# Designing a nanobody against a HypC/HybG/HupF family chaperone

The target is a HypC/HybG/HupF family hydrogenase formation chaperone from a Geodermatophilaceae bacterium.

Target sequence: MCLTVPGQILGLAPDSLGQVALVDVIGVSRRVNVGTLDDEQQVGPGDWILIHMGCALAKIDETEATRLLGSLTPGSHPGSSADPR

Starting nanobody, numbered sequentially along the chain: QVQLQESGGGLVQAGGSLRLSCVASGRLSSTSVSVWFRQAPGKERKFVAAIQLGRAYYAESVKGRFTISRDNAKNTVHLQMNSLKPEDTAVYYCHSYDWDTERSYWGKGTQVTVSS

This is the structural model for those sequences.
């Protein structure tokens, strides 16, 4: 059983031809393979994606991302999930 | 080692403007991505804007009102916020990611309060 989580793109890795993105996943920045998306699903900073096993499955809108994040953390509002070191 | 420090926050009336600055204490690579987030009390931290390699990107809620820019000579990222609304009230955080070192850096935040 593999978990699918929403993440928000922050940037694209240089020289990756748009294949690798930096993604904010519940307050943690991670590199994600976005080359798995169809050509029609162009993504860039600010866009939301669904992530499964380190790869993007689909582009989603913010409403869907918010709904999914709410179902992952019910009764908890992780607005303080920032990790400023 | 890089440290980020935000400045420029404060209290402003709706319709007003503020200019935030984020100064890095060390060198970030030219490919670094710089991001502004904001967090209102009791809410999730939200993406505001990003800049990488001279290209700027914005959340829909701020597009046309906010402008992100980078001054490489001063090692500083700015967020010009115009036409401010009460819903822009939040702590604004500067974040940078260096693709070469794979390190993330965060500022401590600066408060922006927009009164109606």
């Amino acid at each position: 059983m593999c978990l699918t989580v929403p993440g928000q793109i922050l940037g694209l890795a240089p020289d990756s031809l748009g294949q690798v993105a930096l993604v904010d996943v519940i307050g943690v920045s991670r590199r994600v393979n976005v080359g798995t998306l169809d050509d029609e699903q162009q993504v860039g900073p600010g866009d939301w994606i669904l992530i499964h096993m380190g790869c993007a499955l689909a582009k989603i809108d913010e409403t869907e991302a918010t709904r999914l994040l709410g179902s992952l953390t019910p009764g908890s509002h992780p607005g303080s999930s920032a990790d400023p070191r | 080692q890089v440290q980020l420090q935000e400045s420029g926050g404060g209290l402003v009336q709706a319709g007003g403007s503020l200019r935030l600055s984020c100064v890095a204490s060390g060198r970030l690579s030219s490919t670094s991505v710089s991001v502004w987030f904001r967090q209102a009390p009791g809410k999730e931290r939200k993406f505001v804007a990003a800049i990488q390699l001279g290209r700027a990107y914005y959340a829909e809620s701020v597009k046309g009102r906010f402008t992100i820019s980078r001054d490489n000579a001063k090692n500083t990222v700015h967020l010009q916020m115009n036409s401010l609304k009460p819903e822009d009230t939040a702590v604004y955080y500067c974040h940078s990611y260096d693709w070469d070192t794979e390190r993330s850096y965060w500022g401590k935040g600066t408060q922006v309060t927009v009164s109606s």

All structures and binding effects described here are predicted by computation, and none has been measured in a laboratory.

## Ala56Pro + Ser104Asp

The starting nanobody is the reference, the best design so far. Its Ala56, in CDR2, has no lasting target contact, and its Ser104, in CDR3, grazes target Ser29. Would these changes compromise the binder's hold?

Result: Unlikely; the predicted hold stays about the same. Asp104 hydrogen-bonds to Ser29, Pro56 makes no stable contact, and binder Phe47 trades target Leu10 for Pro45. The reference is unchanged.

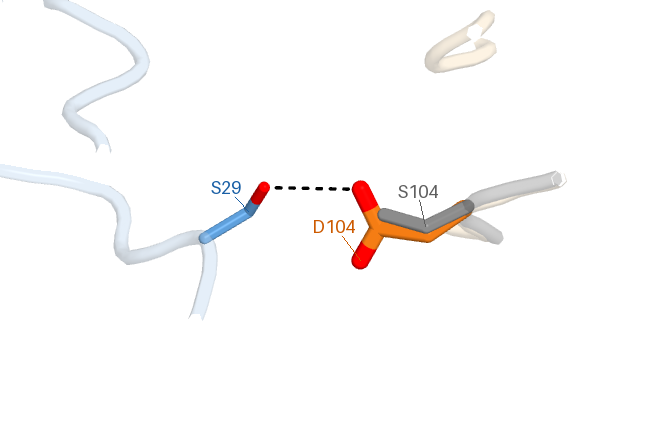
Ser104Asp beside target Ser29, with the old side chain gray, the new one orange and target residues blue. These views use one predicted model apiece and draw its polar contacts as dashes; a bond that most other predictions lack is treated as absent in the text.

## Val33Leu + Tyr97Gln

Binder Val33, in CDR1, rests against target Gly11, and Tyr97, in CDR3, against target Leu22. Is this pair of changes likely to hurt the interaction?

Result: Yes, the predicted damage is severe, and the candidate cannot be placed reliably on the target. Losing the aromatic ring beside Leu22 is a plausible cause, but the two changes are not separated.

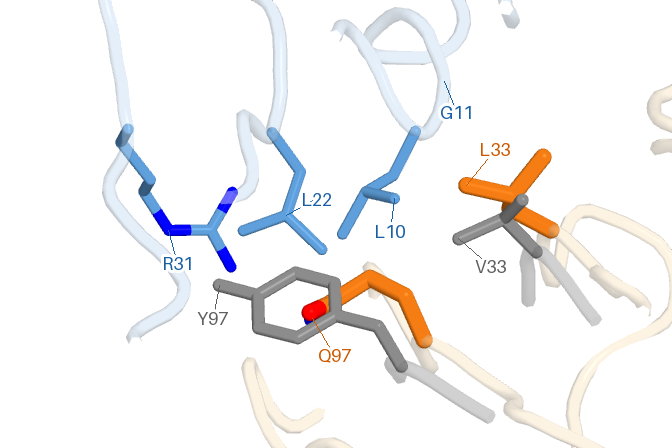
Val33Leu + Tyr97Gln with target Leu10, Gly11, Leu22 and Arg31.

## Arg103Glu + Ser104Asp

In the binder's CDR3, Arg103 has no lasting target contact, while Ser104 brushes target Ser29. Is this candidate worth pursuing?

Result: Not for binding, which is predicted to be essentially unchanged. Asp104 again hydrogen-bonds to Ser29 without evident benefit. Glu103 stays off the interface, which may be why the charge reversal is tolerated.

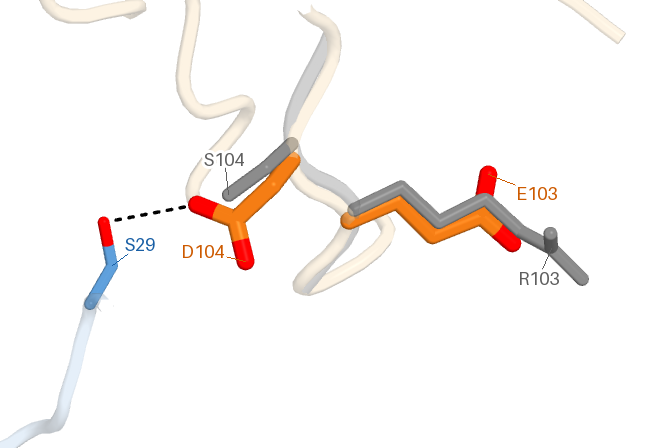
Arg103Glu + Ser104Asp near target Ser29.

## Ala56Pro + Ser104Glu

Binder Ala56 has no stable partner, and Ser104 only skims target Ser29. Would proline and glutamate here loosen the hold?

Result: Unlikely; the hold is predicted to tighten. Glu104 hydrogen-bonds to Ser29 and Pro56 stays off the interface. Binder Phe47 gains target Pro45, while it and Val35 ease away from target Leu10.

The first candidate differs only in having Asp104, so glutamate makes the difference, perhaps by reaching Ser29 with less strain. Both changes enter the reference.

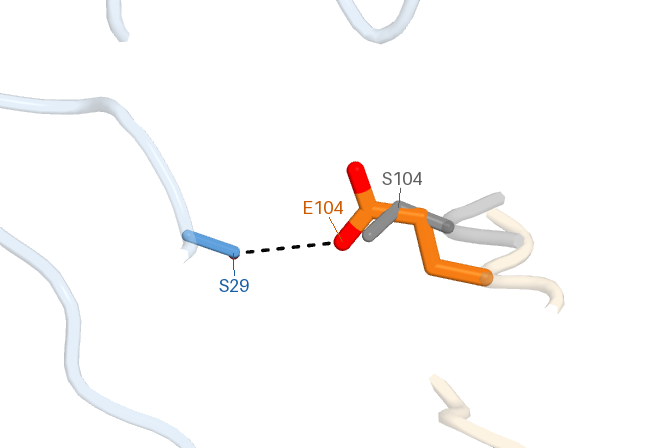
Ser104Glu beside target Ser29.

## Tyr97His + Glu102Asp

In the new reference, Tyr97 lies against target Leu22 and hydrogen-bonds to target Arg31, which also forms a salt bridge with binder Glu102. Are smaller side chains likely to hurt?

Result: Yes, predicted binding falls sharply. His97 still meets Leu22 and Asp102 keeps the salt bridge, but position 97 loses its hydrogen bond. That loss, the smaller ring or the shorter acid could each contribute.

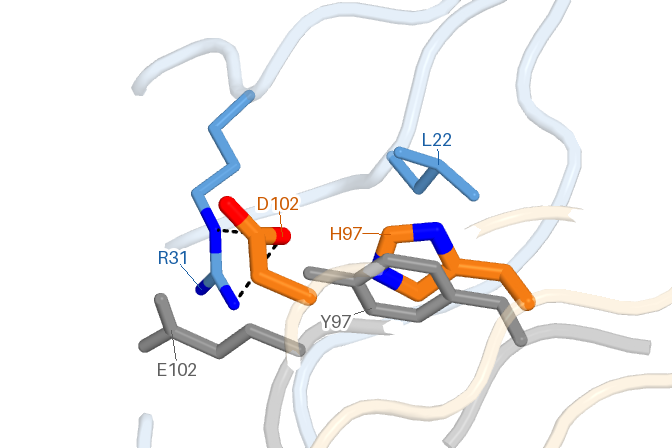
Tyr97His + Glu102Asp with target Leu22 and Arg31.

## Gln52His + Tyr57Asp

In the binder's CDR2, Gln52 hydrogen-bonds to the backbone of target Leu12, and Tyr57 leans on target Pro45. Is this candidate worth pursuing?

Result: No, it is predicted to bind far worse, with no dependable binding orientation. Histidine may miss the backbone bond, and charged aspartate is a poor partner for a proline ring. Either could be responsible.

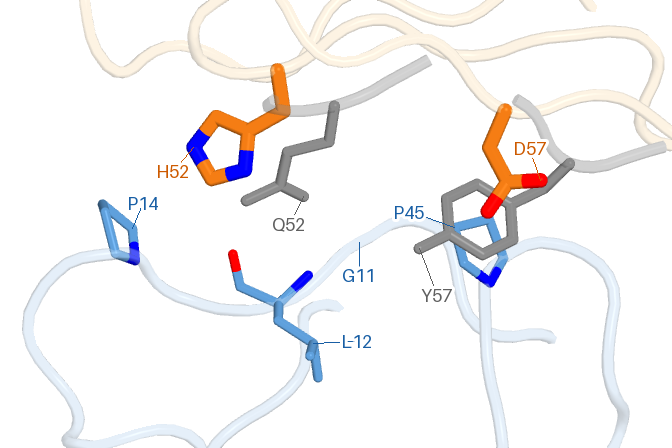
Gln52His + Tyr57Asp with target Gly11, Leu12, Pro14 and Pro45.

## Val33Ser + Val35Ala

In the binder's CDR1, Val33 sits against target Gly11 and Val35 grazes target Leu10. Would shrinking both compromise the hold?

Result: Unlikely; the modelled hold is about the same. Ser33 skims Leu10, Gly11 and Leu12, and Ala35 loses contact. New contacts may compensate: binder Tyr57 reaches target Gly44, His95 meets Leu10, and Trp99 hydrogen-bonds to the Leu12 backbone. The reference keeps both valines.

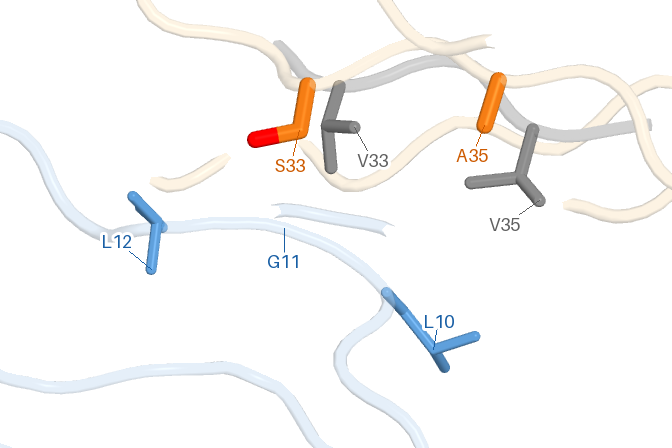
Val33Ser + Val35Ala with target Leu10, Gly11 and Leu12.

## Gln52Tyr

Binder Gln52 hydrogen-bonds to the target backbone at Leu12. Is tyrosine here likely to hurt the interaction?

Result: Yes, the predicted loss is large, and no convincing complex emerges. This lone change suggests that the site needs glutamine's slim, flexible amide, whose bond a bulky ring may be unable to reproduce.

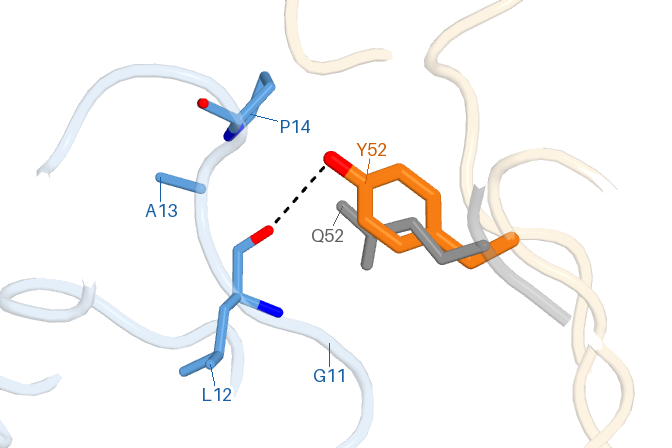
Gln52Tyr with target Gly11, Leu12, Ala13 and Pro14.

## Ala50Ser + Tyr97Arg

Binder Ala50, in CDR2, touches target Pro45, while Tyr97 engages target Leu22 and Arg31. Is this candidate worth pursuing?

Result: No, predicted binding is much weaker, and the binder shifts on the target. Ser50 only brushes Leu10 and Pro45. Arg97 still meets Leu22 but brings a positive charge near Arg31, probably causing repulsion. Binder Val35 gains contact with Leu10 and His95 bonds to target Ser29, without making up the loss.

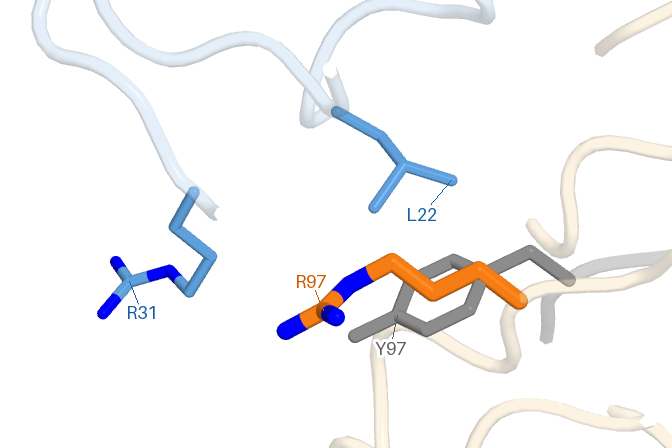
Tyr97Arg with target Leu22 and Arg31.

## Tyr97Arg

Here only binder Tyr97, the partner of target Leu22 and Arg31, changes. Would arginine alone compromise the hold?

Result: Yes, the predicted hold weakens, though less than when Ala50Ser accompanies it. Arg97 keeps Leu22 but loses the bond to Arg31. Binder Gln52, Leu53 and Tyr57 gain contacts, while Phe37 leaves target Leu10, Phe47 leaves Gln8, and Glu104 lets go of Ser29. Arginine seems to unsettle the wider interface.

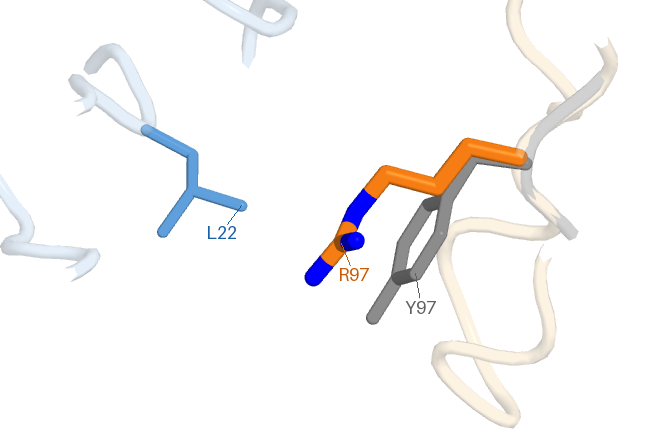
Tyr97Arg beside target Leu22, with the old binder overlaid on the new pose.

## Tyr97Gly + Glu102Asp

Binder Tyr97 covers target Leu22 and shares target Arg31 with Glu102. Are glycine and aspartate likely to hurt the interaction?

Result: Yes, predicted binding suffers badly, and no trustworthy arrangement is found. The His97 candidate also carried Asp102 yet stayed in place, which suggests that a side chain against Leu22 helps seat the binder. Glycine may also loosen CDR3.

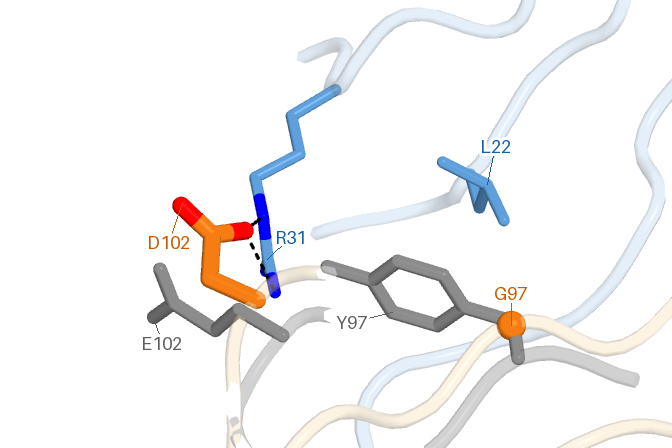
Tyr97Gly + Glu102Asp with target Leu22 and Arg31.

## Tyr97Trp

Binder Tyr97 offers its ring to target Leu22 and its hydroxyl to target Arg31. Is a larger aromatic worth pursuing?

Result: No, it is predicted to bind far worse. Trp97 retains the Leu22 contact but not the hydrogen bond. Since both smaller and larger replacements fare poorly, tyrosine's particular shape probably matters along with its hydroxyl.

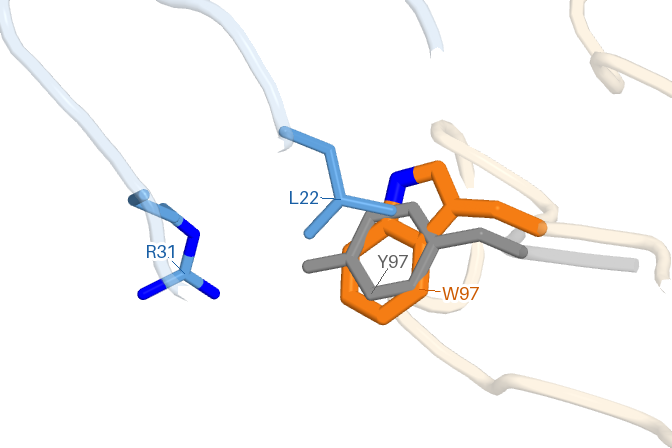
Tyr97Trp with target Leu22 and Arg31.

## Ser34Thr + His95Phe

Binder Ser34, in CDR1, has no lasting target contact, and His95, in CDR3, only skims target Leu10 and Leu22. Would these changes compromise the hold?

Result: Unlikely; the computed hold tightens. Phe95 settles against Leu22, and binder Trp99 gains a hydrogen bond to the target's Leu12 backbone. A nonpolar ring plausibly suits the leucines better than histidine, although Thr34, still off the interface, could help indirectly. Both changes join the reference.

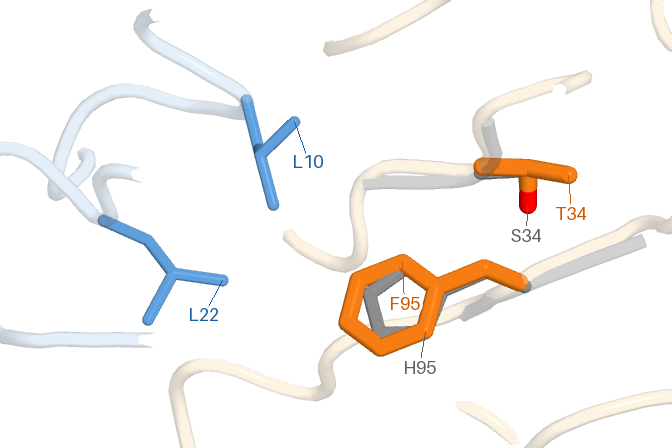
Ser34Thr + His95Phe with target Leu10 and Leu22.

## Thr31Phe + Phe95Leu

Binder Thr31, in CDR1, touches target Pro14, and Phe95 rests on target Leu22. Is this pair likely to hurt the interaction?

Result: Yes, the prediction is weaker binding. Phe31 keeps the Pro14 contact and binder Arg45 gains target Gly27, but Leu95 leaves Leu22 and merely brushes target Ser29. Leucine may lack the ring's reach, though a cost from Phe31 cannot be excluded.

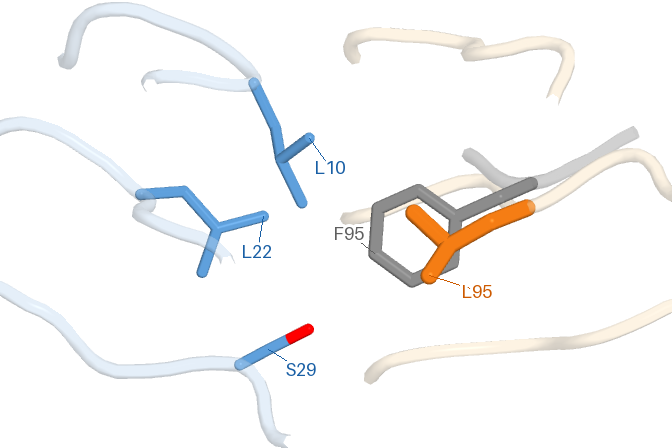
Phe95Leu with target Leu10, Leu22 and Ser29.

## Trp99Met

Binder Trp99, in CDR3, spreads over target Leu12, Ala13, Pro14, Ala21 and Leu22 and hydrogen-bonds to the Leu12 backbone. Is methionine worth pursuing?

Result: No, it is expected to bind worse. Met99 touches Gly11, Leu12, Pro14 and Leu22, its backbone bonds to target Arg31, and binder Leu53 reaches Pro14. These contacts apparently cannot replace tryptophan's broad face and the ring NH that can bond to Leu12.

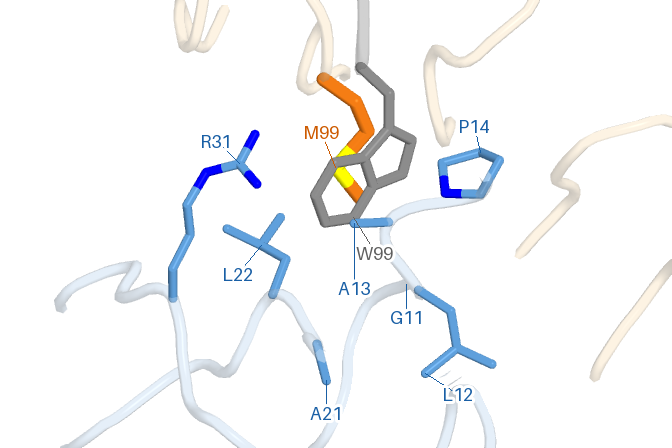
Trp99Met with target Gly11, Leu12, Ala13, Pro14, Ala21, Leu22 and Arg31.

## Val33Phe

Binder Val33 lies against target Gly11. Would a much larger side chain compromise the hold?

Result: Unlikely; the hold is predicted to strengthen. Phe33 spans target Leu10, Gly11 and Leu22, probably because glycine leaves room for a ring between the leucines. Binder Gln52 now also presses against target Leu12, and Trp99 reaches Leu17. Tyr97 loses its bond to target Arg31, so that bond appears dispensable here. Phe33 enters the reference.

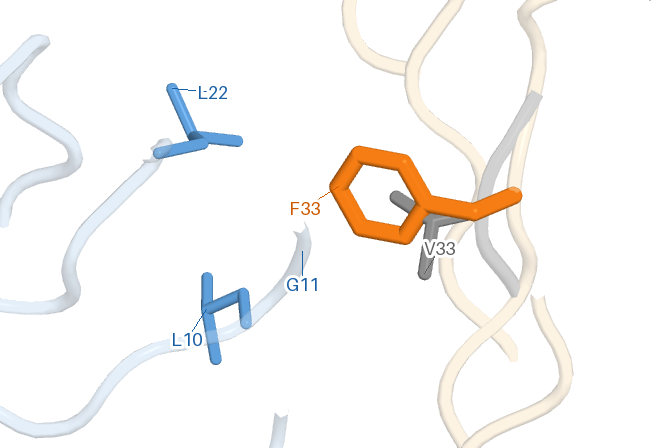
Val33Phe with target Leu10, Gly11 and Leu22.

## Tyr57Leu

Binder Tyr57 rests against Pro45 in a target loop. Is leucine likely to hurt the interaction?

Result: Yes, the predicted loss is large, and the binder's placement becomes uncertain. Aromatic rings stack well on proline, and nonpolar character alone seems insufficient here.

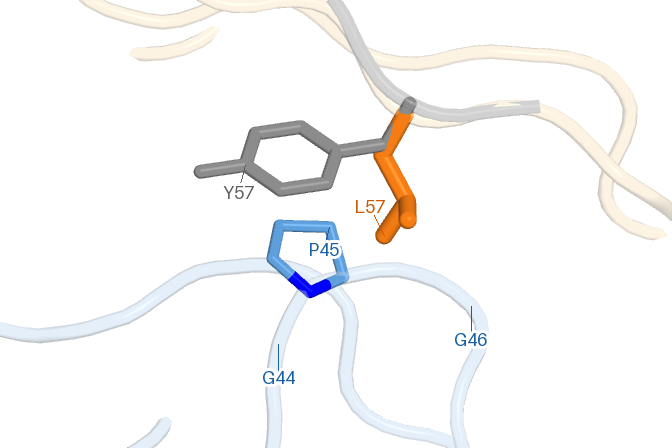
Tyr57Leu near target Gly44, Pro45 and Gly46, with the variant overlaid on the earlier design's pose.

## The final design

The best design carries Val33Phe + Ser34Thr + Ala56Pro + His95Phe + Ser104Glu. It is predicted to bind far better than the starting nanobody, and its interface is modelled with confidence.

Final sequence: QVQLQESGGGLVQAGGSLRLSCVASGRLSSTSFTVWFRQAPGKERKFVAAIQLGRPYYAESVKGRFTISRDNAKNTVHLQMNSLKPEDTAVYYCFSYDWDTEREYWGKGTQVTVSS

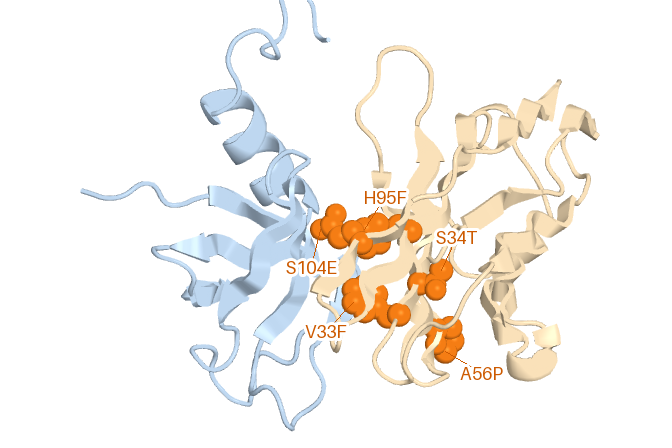
The final complex, with the target pale blue, the binder pale orange and side chains that differ from the start as orange spheres.

## What this target wants from a binder

The predictions favor aromatic cover over the target's Leu10, Gly11 and Leu22, supplied by binder Phe33, Phe95 and Tyr97, with Val35 and Phe37 also meeting Leu10. Binder Trp99 extends that cover toward target Pro14 and Leu17, while Tyr57 and Phe47 hold target Pro45.

The favored polar contacts depend on reach and geometry. Binder Gln52 and Trp99 bond to the target's Leu12 backbone, Glu102 pairs with target Arg31, and glutamate serves better than aspartate at binder position 104, opposite target Ser29.

The predictions argue against a ring at binder position 52, nonaromatic replacements at 57 or 99, and a positive charge near target Arg31. Binder Tyr97 is best retained, since every candidate that replaces it is predicted to bind worse, even with a larger aromatic.